Editing a minibinder against a Streptomyces VOC family protein

The target was a VOC family protein from Streptomyces.

Target sequence: MSALDFYAHVATRGDALGAGLGADPDAWEAVLGAQCLDVPGGGLLRRDYGLVEINFSVGQPGRQGRMACFGFGVKIQPLLYVPSADMVPPALTQKHGDFATRVRFGELQAAILALGHTIELDTDNTSRDTDCYRVSDSAARIHVITDPDPYGSGAPDPDGHQVGDVWSIDL

Starting binder sequence: SRYLLIKKILYELAIEYSENHGHDASRDDFWKKFKEALKDNPDLPKREFKDIFKDAYELYKMLQE

A model of the two together, with the target as the first chain:
């Protein structure tokens, strides 16, 4: 199974190795491992595995002491700049092989269409530097770069991200 | 890794900013704050900062819920 198969699975099924929305920290650790960065604050916990970032709510009414995932993201954009060994949890490399430094939206779209899903622009969530797409029968959103230098402070970088690169897949 | 350390610092700044400001900041206002913080921390700025900023702004917006 390829890395592209992983991205298309997340985009259509909303889970990473079986962990998804509503899963607690132990369920996520069981699939991604214990090597992560936890940042608590403001009634939530962000758990960061590099490629996968997970948000847990803390202290929700009726859930005494329980934390549950209310969103997670597959952050593809940094793979161009950061070695995959530092970004991709071993469990994903073992199942999906090498993760390419770049994912073009056309490639991801083709894989999602091959799984029987459709994709449409989500104009309510488009930003000045990315377009947002929703996937049919999925809570996932795909963010695609429309401006690779949104702050205008750097020189052109022909080896950097380009228009049409996938930034992230978010649930 | 160095990337994850930078992310931790920027996530902590987003939390601090949310706690000290009761108002929705625009993306541009938030960018100005983080750019100023980086001027005081010369070991932080990298070409990858722009991608980490977007993650930190997302966290700030989540904290406003």
């Amino acid at each position: 199974m390829s890395a592209l198969d992983f991205y298309a699975h997340v985009a259509t099924r909303g889970d990473a190795l079986g962990a998804g929305l509503g899963a607690d920290p132990d369920a996520w650790e069981a699939v991604l491992g214990a090597q992560c960065l936890d940042v608590p604050g403001g009634g939530l916990l962000r758990r960061d595995y590099g490629l996968v970032e997970i948000n847990f709510s803390v202290g929700q009414p009726g859930r005494q002491g329980r934390m549950a995932c209310f969103g997670f993201g597959v952050k593809i954009q940094p793979l161009l700049y950061v070695p995959s060994a530092d970004m991709v949890p071993p469990a994903l490399t073992q199942k999906h092989g090498d993760f390419a430094t770049r994912v073009r939206f056309g490639e991801l779209q083709a894989a999602i269409l091959a799984l029987g899903h459709t994709i449409e622009l989500d104009t309510d969530n488009t930003s000045r530097d990315t377009d947002c797409y929703r996937v049919s029968d999925s809570a996932a959103r795909i963010h695609v770069i429309t401006d690779p230098d949104p702050y205008g402070s750097g020189a052109p970088d022909p080896d950097g991200h380009q228009v049409g690169d996938v930034w992230s897949i978010d649930l | 890794s160095r990337y994850l350390l930078i992310k931790k610092i920027l996530y902590e700044l987003a939390i601090e900013y949310s706690e000290n400001h009761g108002h929705d900041a625009s993306r541009d206002d938030f960018w100005k704050k983080f750019k100023e913080a980086l001027k005081d921390n010369p070991d932080l700025p990298k070409r990858e900062f722009k991608d980490i900023f977007k993650d930190a702004y997302e966290l700030y917006k989540m904290l406003q819920e």

Every structure and binding outcome described here was predicted by computer, not measured.

Step 1 made the edits Tyr3Leu/Asp55Phe in the starting binder, the first parent. Computed binding fell sharply. Binder Tyr3 had rested against target Pro78, Val82 and Met87, while binder Asp55 had formed a salt bridge with target Lys75 and a backbone hydrogen bond with target Arg46. The variant could not be placed reliably on the target. Losing the ring at position 3 or forcing one into the charged surroundings of position 55 could each have been responsible.

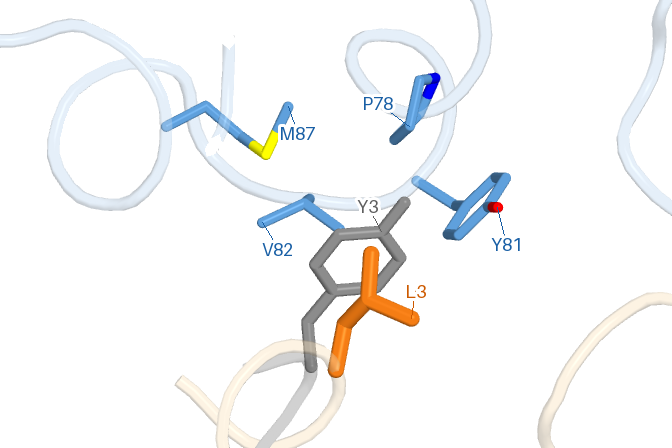
Tyr3Leu, with the old side chain in gray, the new one in orange and target Pro78, Tyr81, Val82 and Met87 in blue. Each close-up shows one of several predicted models, with close polar atoms joined by dashes; a bond that most other predictions lack is treated as absent in the text.

Step 2 tried Lys50Ala/Met62Gln, and computed binding went down. In the parent, Lys50 paired with target Asp149 and touched target Tyr151, and Met62 lay against target Asn55. The variant's position was uncertain, so its contacts could not be read. Alanine cannot form a salt bridge and glutamine is more polar than methionine, but the two effects were not separated.

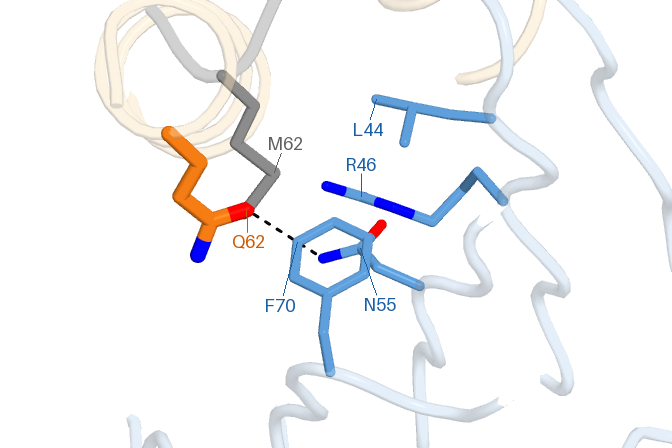
Met62Gln with target Leu44, Arg46, Asn55 and Phe70.

In step 3, the single edit Lys54Ile raised computed binding. The lysine, on the binder's third helix, had formed a salt bridge with target Asp129 and leaned on target Trp167. Isoleucine gave up the charge pair and kept the tryptophan contact. A branched hydrocarbon probably suited the indole ring better, and a salt bridge often yields little once its charges have paid the cost of shedding water. This variant became the parent.

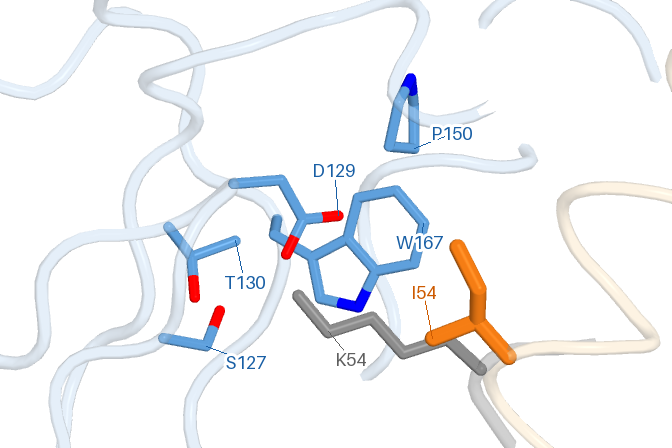
Lys54Ile among target Asp129, Pro150 and Trp167.

Step 4 combined Asp28Gln/Lys50Asp/Phe53Pro/Leu63Asp. Computed binding dropped steeply, and no dependable complex emerged. Binder Asp28 and Lys50 had formed salt bridges with target Arg128 and Asp149, binder Phe53 had touched target Tyr151, and binder Leu63 had met target Gly42 and Leu44. Proline tends to break a helix, and aspartate is a poor partner for a nonpolar patch, so there were several plausible causes.

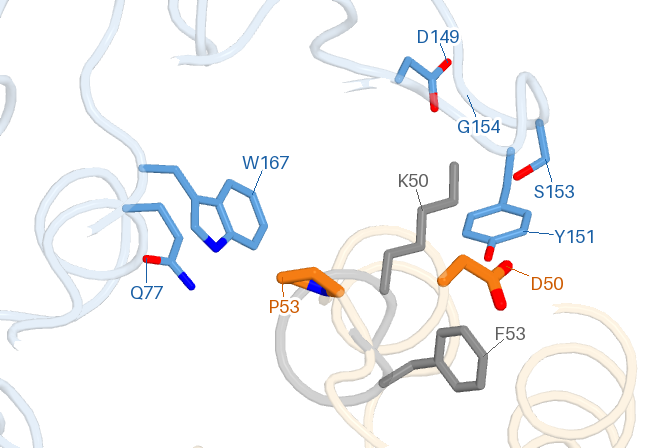
Lys50Asp/Phe53Pro overlaid on the parent's pose, near target Gln77, Asp149, Tyr151 and Trp167.

With Leu63Phe in step 5, computed binding declined. Near the end of the third helix, the new ring kept leucine's contacts with target Gly42 and Leu44 and also reached target Gly41. Meanwhile, binder Ile15 lost its own contact with that glycine. The larger side chain may have displaced a neighbor instead of filling empty space.

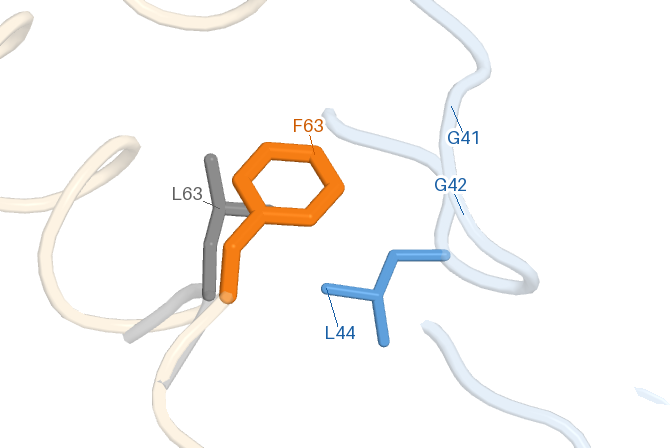
Leu63Phe beside target Gly41, Gly42 and Leu44.

Step 6 introduced Tyr3Phe/Arg47Lys, and computed binding went up. Binder Phe3, on the first helix, touched target Pro78, Val82 and Met87 just as tyrosine had. Binder Lys47 preserved arginine's contact with target Tyr81 and its salt bridge to target Asp157. These unchanged contacts did not explain the gain, although a ring without a hydroxyl might suit such a nonpolar patch. Both edits were carried forward.

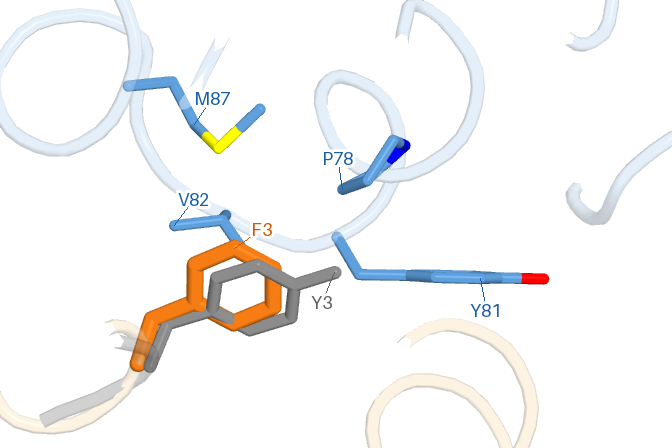
Tyr3Phe with target Pro78, Tyr81, Val82 and Met87.

Step 7, Leu4Lys/Arg27Ile/Lys47Leu/Ile54Gly, sent computed binding far down. Binder Leu4 had touched target Asp48, binder Arg27 and Lys47 had paired with target Asp129 and Asp157, and binder Ile54 had covered target Trp167. The prediction did not settle on a trustworthy arrangement. Glycine removed the side chain facing the tryptophan and may have loosened the helix, but any of the four edits could have contributed.

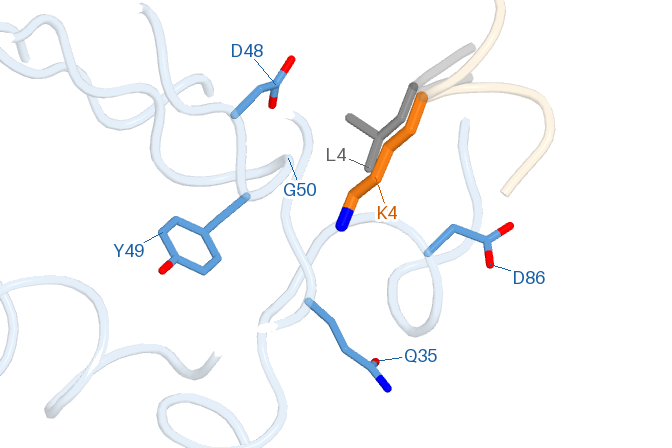
Leu4Lys near target Gln35, Asp48 and Asp86.

For step 8 the edits were Ser1Leu/Asp28Arg, and the fall in computed binding was large. Binder Ser1 had touched target Asp86, while binder Asp28, on the second helix, had made a salt bridge with target Arg128 and a hydrogen bond with target Tyr151. Putting one arginine opposite another would turn attraction into repulsion. This remained an inference, because two residues changed and the variant had no reliable placement.

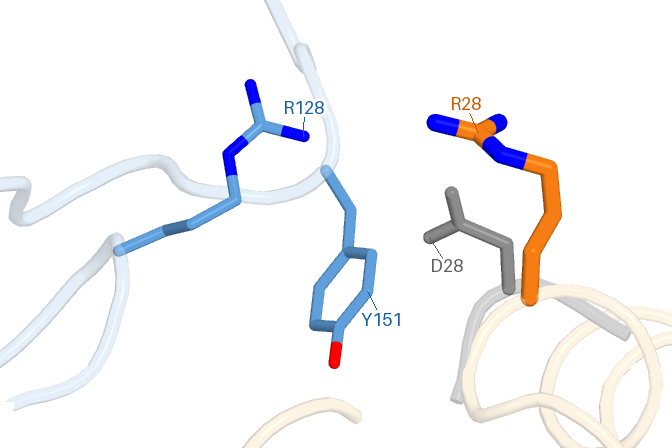
Asp28Arg with target Arg128 and Tyr151.

Step 9 brought in Lys50Asp/Asp51Ala/Asp55Ser/Met62Phe. Computed binding rose. All four sites lay on the third helix. Binder Asp55 had sat close to the like charge of target Glu53, whereas serine formed a hydrogen bond to that glutamate and a backbone hydrogen bond with target Arg46. Binder Phe62 kept methionine's contact with target Asn55 and added target Phe70. Binder Ala51 touched target Pro78, where aspartate had met target Gln77 and Trp167.

Binder Asp50 lost lysine's contacts with target Pro148 and Pro150 and lay near the negative charge of target Asp149, although binder Lys46 gained a salt bridge to that residue. Relief of repulsion at position 55 and added nonpolar contact may have outweighed this drawback, but no edit was tested alone. All four passed into the new parent.

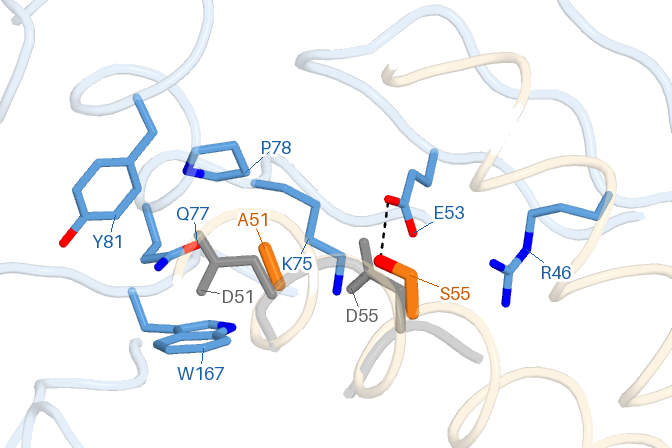
Asp51Ala/Asp55Ser among target Arg46, Glu53, Gln77, Pro78 and Trp167.

In step 10, Arg27Glu/Pro42Tyr moved computed binding up. Binder Arg27 had paired with target Asp129 but also sat near the positive charge of target Arg128. Glutamate shed both interactions, kept a hydrogen bond to target Tyr151 and lay against that residue, as binder Asp50 and Ile54 now did too. Binder Glu58 gained a salt bridge to target Arg46, while a few contacts disappeared, including that of binder Phe3 with target Pro78. Binder position 42, in a loop, had no lasting contact before or after. Removing the repulsion was thus a plausible explanation, though an indirect effect of the loop could not be excluded. Both edits were kept.

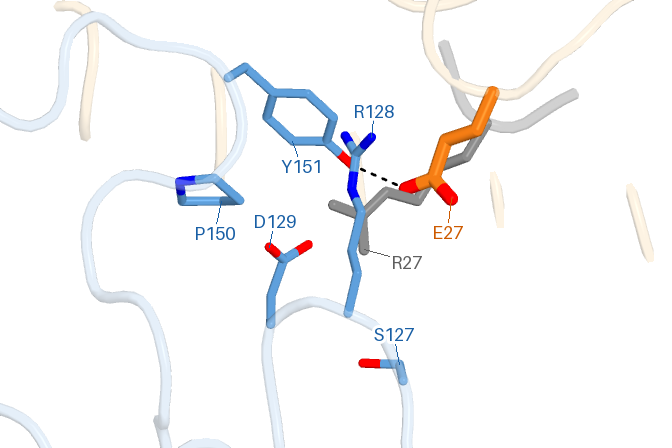
Arg27Glu with target Arg128, Asp129 and Tyr151.

Step 11 tested Glu12Arg/Ala51Gly/Phe53Leu/Ser55Gly, and computed binding plunged. Binder Glu12 had only grazed target Val39, but binder Ala51 and Phe53 had rested on target Pro78 and Tyr151, and binder Ser55 had hydrogen-bonded to target Glu53. The variant's contacts were too uncertain to interpret. Two glycines in one helix may have destabilized it while also removing useful side chains.

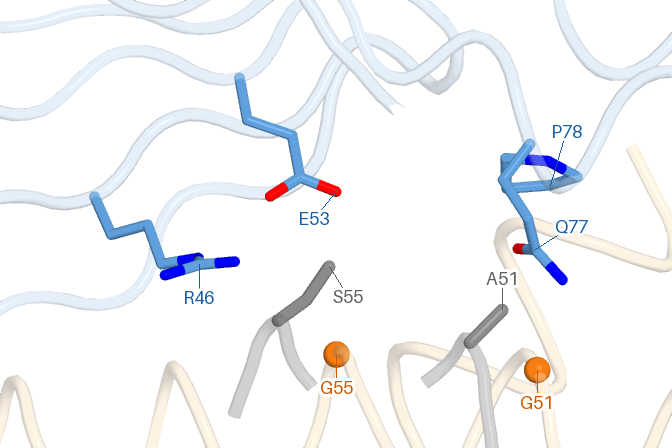
Ala51Gly/Ser55Gly near target Arg46, Glu53, Gln77 and Pro78.

Step 12 paired Asp43Gly/Leu63Phe and lowered computed binding greatly. Binder position 43, in a loop, made no steady target contact in either form. Binder Phe63 left leucine's site at target Gly42 and Leu44 for target Val39, Pro40, Gly41 and Arg46. Binder Ser55 and Glu58 both lost their bonds to that arginine, suggesting that the relocated ring disturbed the polar network. A more flexible loop may have added to the damage.

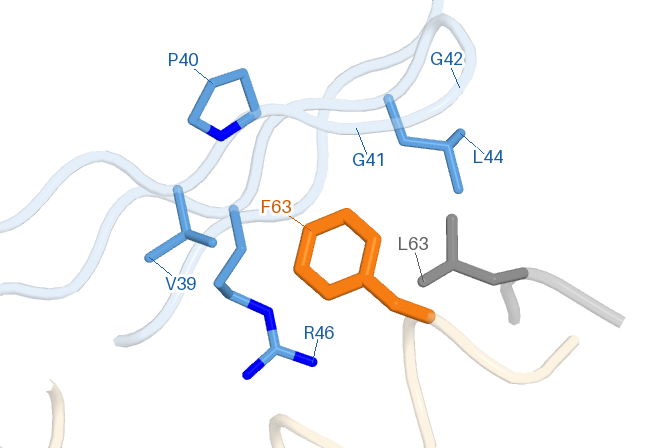
Leu63Phe among target Val39, Pro40, Gly41, Gly42, Leu44 and Arg46.

After Glu48Met/Glu58Ser in step 13, computed binding was lower. Binder Met48 kept glutamate's contact with target Val82 and added target Tyr81. Binder Ser58 offered a hydrogen bond to target Arg46 in place of salt bridges to target Arg46 and Lys75. Those bridges may have been worth the glutamate's closeness to target Glu53 and Asp170, but this pair of edits could not establish that.

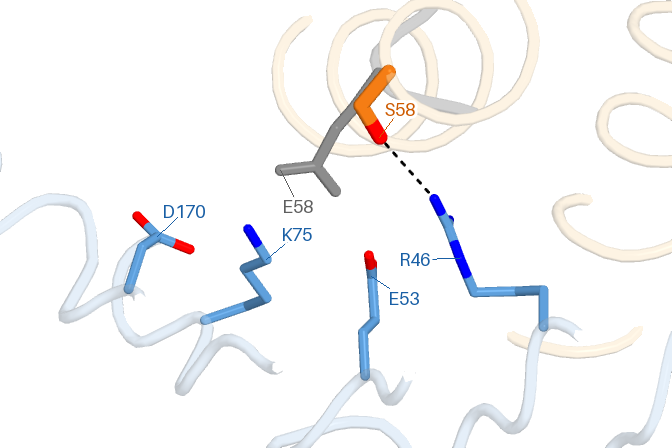
Glu58Ser with target Arg46, Glu53, Lys75 and Asp170.

Step 14 applied Trp31Lys/Leu63Phe, and computed binding went down by a wide margin. Binder Lys31, on the second helix, still touched target Tyr151, and binder Phe63 added target Gly41 to leucine's contacts. Little in this pattern accounted for so large a loss. A thin, flexible lysine probably made a poor substitute for the broad face of tryptophan, even with the same partner.

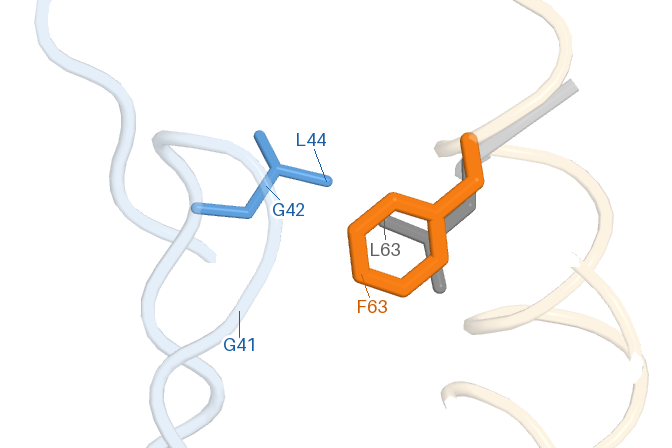
Leu63Phe next to target Gly41, Gly42 and Leu44.

Step 15 made Glu48Met alone, which reduced computed binding. The methionine again reached target Tyr81 as well as Val82. Elsewhere, binder Asp28 lost its salt bridge to target Arg128, and binder Lys46 lost its bridge to target Asp149. The extra nonpolar contact apparently did not repay the changes across the rest of the interface. This edit could therefore have contributed to the decline in step 13.

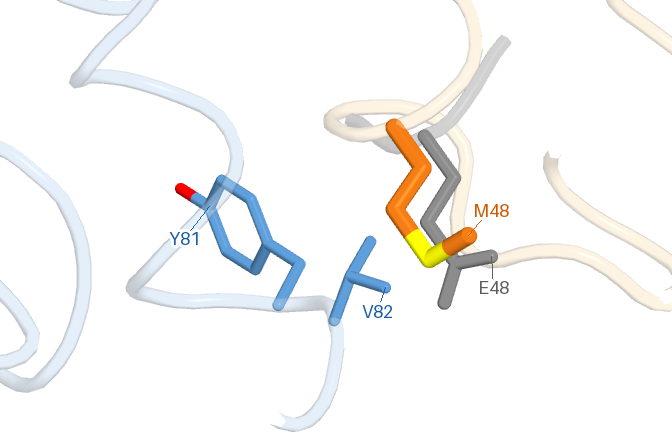
Glu48Met beside target Tyr81 and Val82.

Step 16 used Trp31Lys/Leu59Thr. Computed binding fell a long way. Binder Lys31 no longer held target Tyr151. Binder Thr59 kept leucine's contact with target Arg46, added a hydrogen bond to it and reached target Val39, but binder Tyr11 lost both its packing and its hydrogen bond with the same arginine. The new polar contact may have come at the expense of an established one.

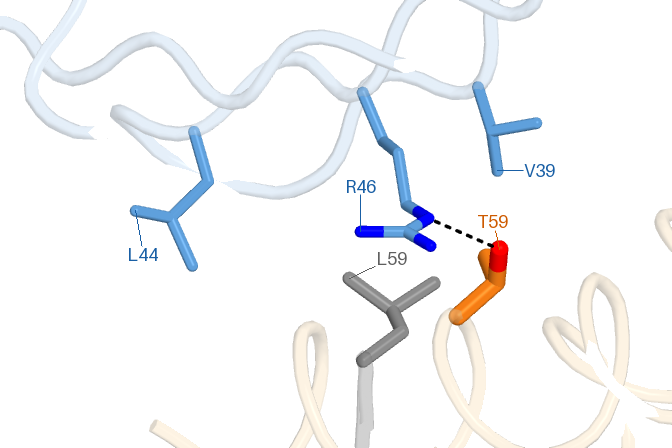
Leu59Thr with target Val39, Leu44 and Arg46.

In step 17, Leu63Phe by itself took computed binding down, as it had in an earlier parent. The ring touched target Gly41 in addition to Gly42 and Leu44, and no contact was lost elsewhere, so the contacts did not explain the result. Leucine's smaller size and different shape presumably fitted this site better.

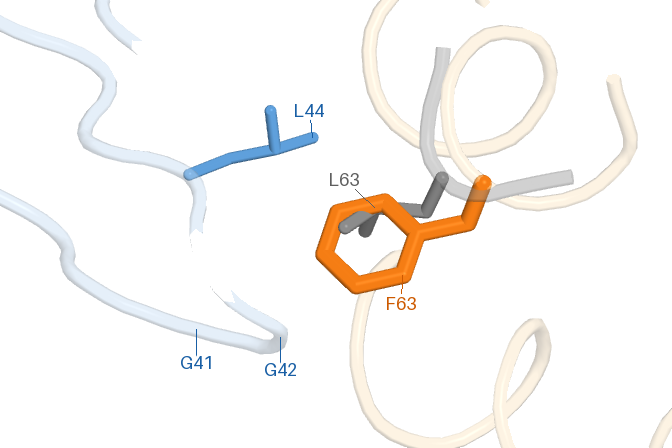
Leu63Phe shown with target Gly41, Gly42 and Leu44.

Step 18 isolated Trp31Lys, and computed binding decreased. Lysine formed a hydrogen bond to target Tyr151 where tryptophan had packed against it. Binder Glu27 also stopped packing against that tyrosine, binder Asp28 lost its bridge to target Arg128, and binder Glu48 parted from target Val82. The large ring seemed to support its neighbors' contacts in a way that a hydrogen bond could not replace.

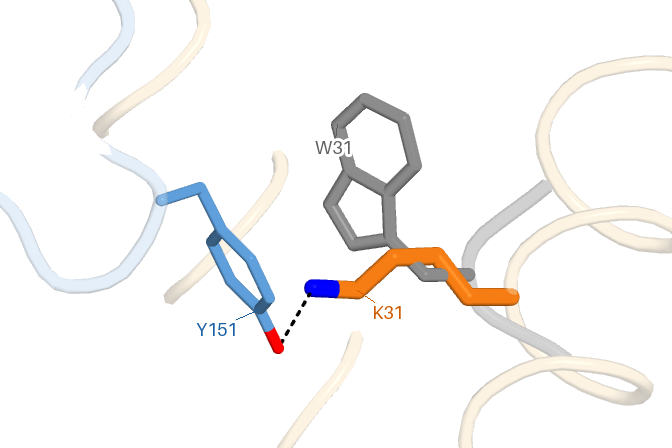
Trp31Lys beside target Tyr151.

Step 19 joined Ser26Thr/Trp31Lys, with a steep drop in computed binding. Binder position 26, in a loop, had no persistent target contact with either side chain. Binder Lys31 touched target Tyr151 and hydrogen-bonded to its backbone, yet the bridges from binder Asp28 and Lys46 to target Arg128 and Asp149 were gone. Losing tryptophan probably mattered again, though the contacts did not clearly show why this pair fared worse than Trp31Lys alone.

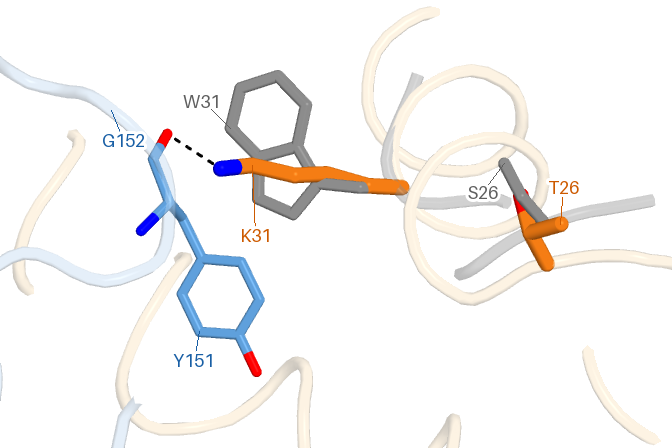
Ser26Thr/Trp31Lys with target Tyr151 and Gly152.

The best design overall was the parent established in step 10, whose computed binding was far above that of the start and whose interface was predicted with confidence. It carried Tyr3Phe/Arg27Glu/Pro42Tyr/Arg47Lys/Lys50Asp/Asp51Ala/Lys54Ile/Asp55Ser/Met62Phe.

Final binder sequence: SRFLLIKKILYELAIEYSENHGHDASEDDFWKKFKEALKDNYDLPKKEFDAIFISAYELYKFLQE

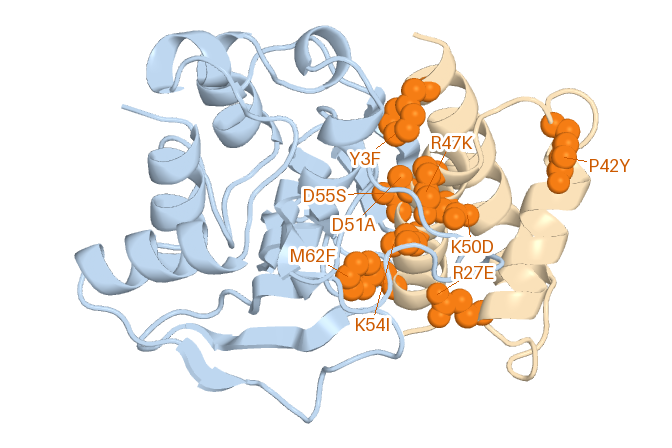
The whole final complex, with the target in pale blue, the binder in pale orange and side chains changed from the start as orange spheres.

Against this target, the predictions favored nonpolar side chains sized to their sites. The clearest evidence came from single edits, which supported binder Ile54 against target Trp167, binder Trp31 against target Tyr151, and binder Leu63 against target Gly42 and Leu44. Binder Phe3 near target Val82 and Met87, binder Ala51 at target Pro78, and binder Phe62 at target Phe70 were favored only as parts of combinations.

Among polar positions, the favored design placed a small neutral hydrogen-bonding residue, binder Ser55, beside target Glu53, and acidic binder residues 27 and 28 toward target Tyr151 and Arg128. It retained binder Glu58 between target Arg46 and Lys75. Binder Lys7 paired with target Asp48 and Glu53, and binder Tyr11 hydrogen-bonded to target Arg46 and Asp48, although neither position was varied.

The predictions disfavored phenylalanine at binder position 63, lysine at 31 and methionine at 48, even though each made a new contact. They also went against combinations that put glycine or proline into the binder's third helix, or arginine at binder position 28 opposite target Arg128.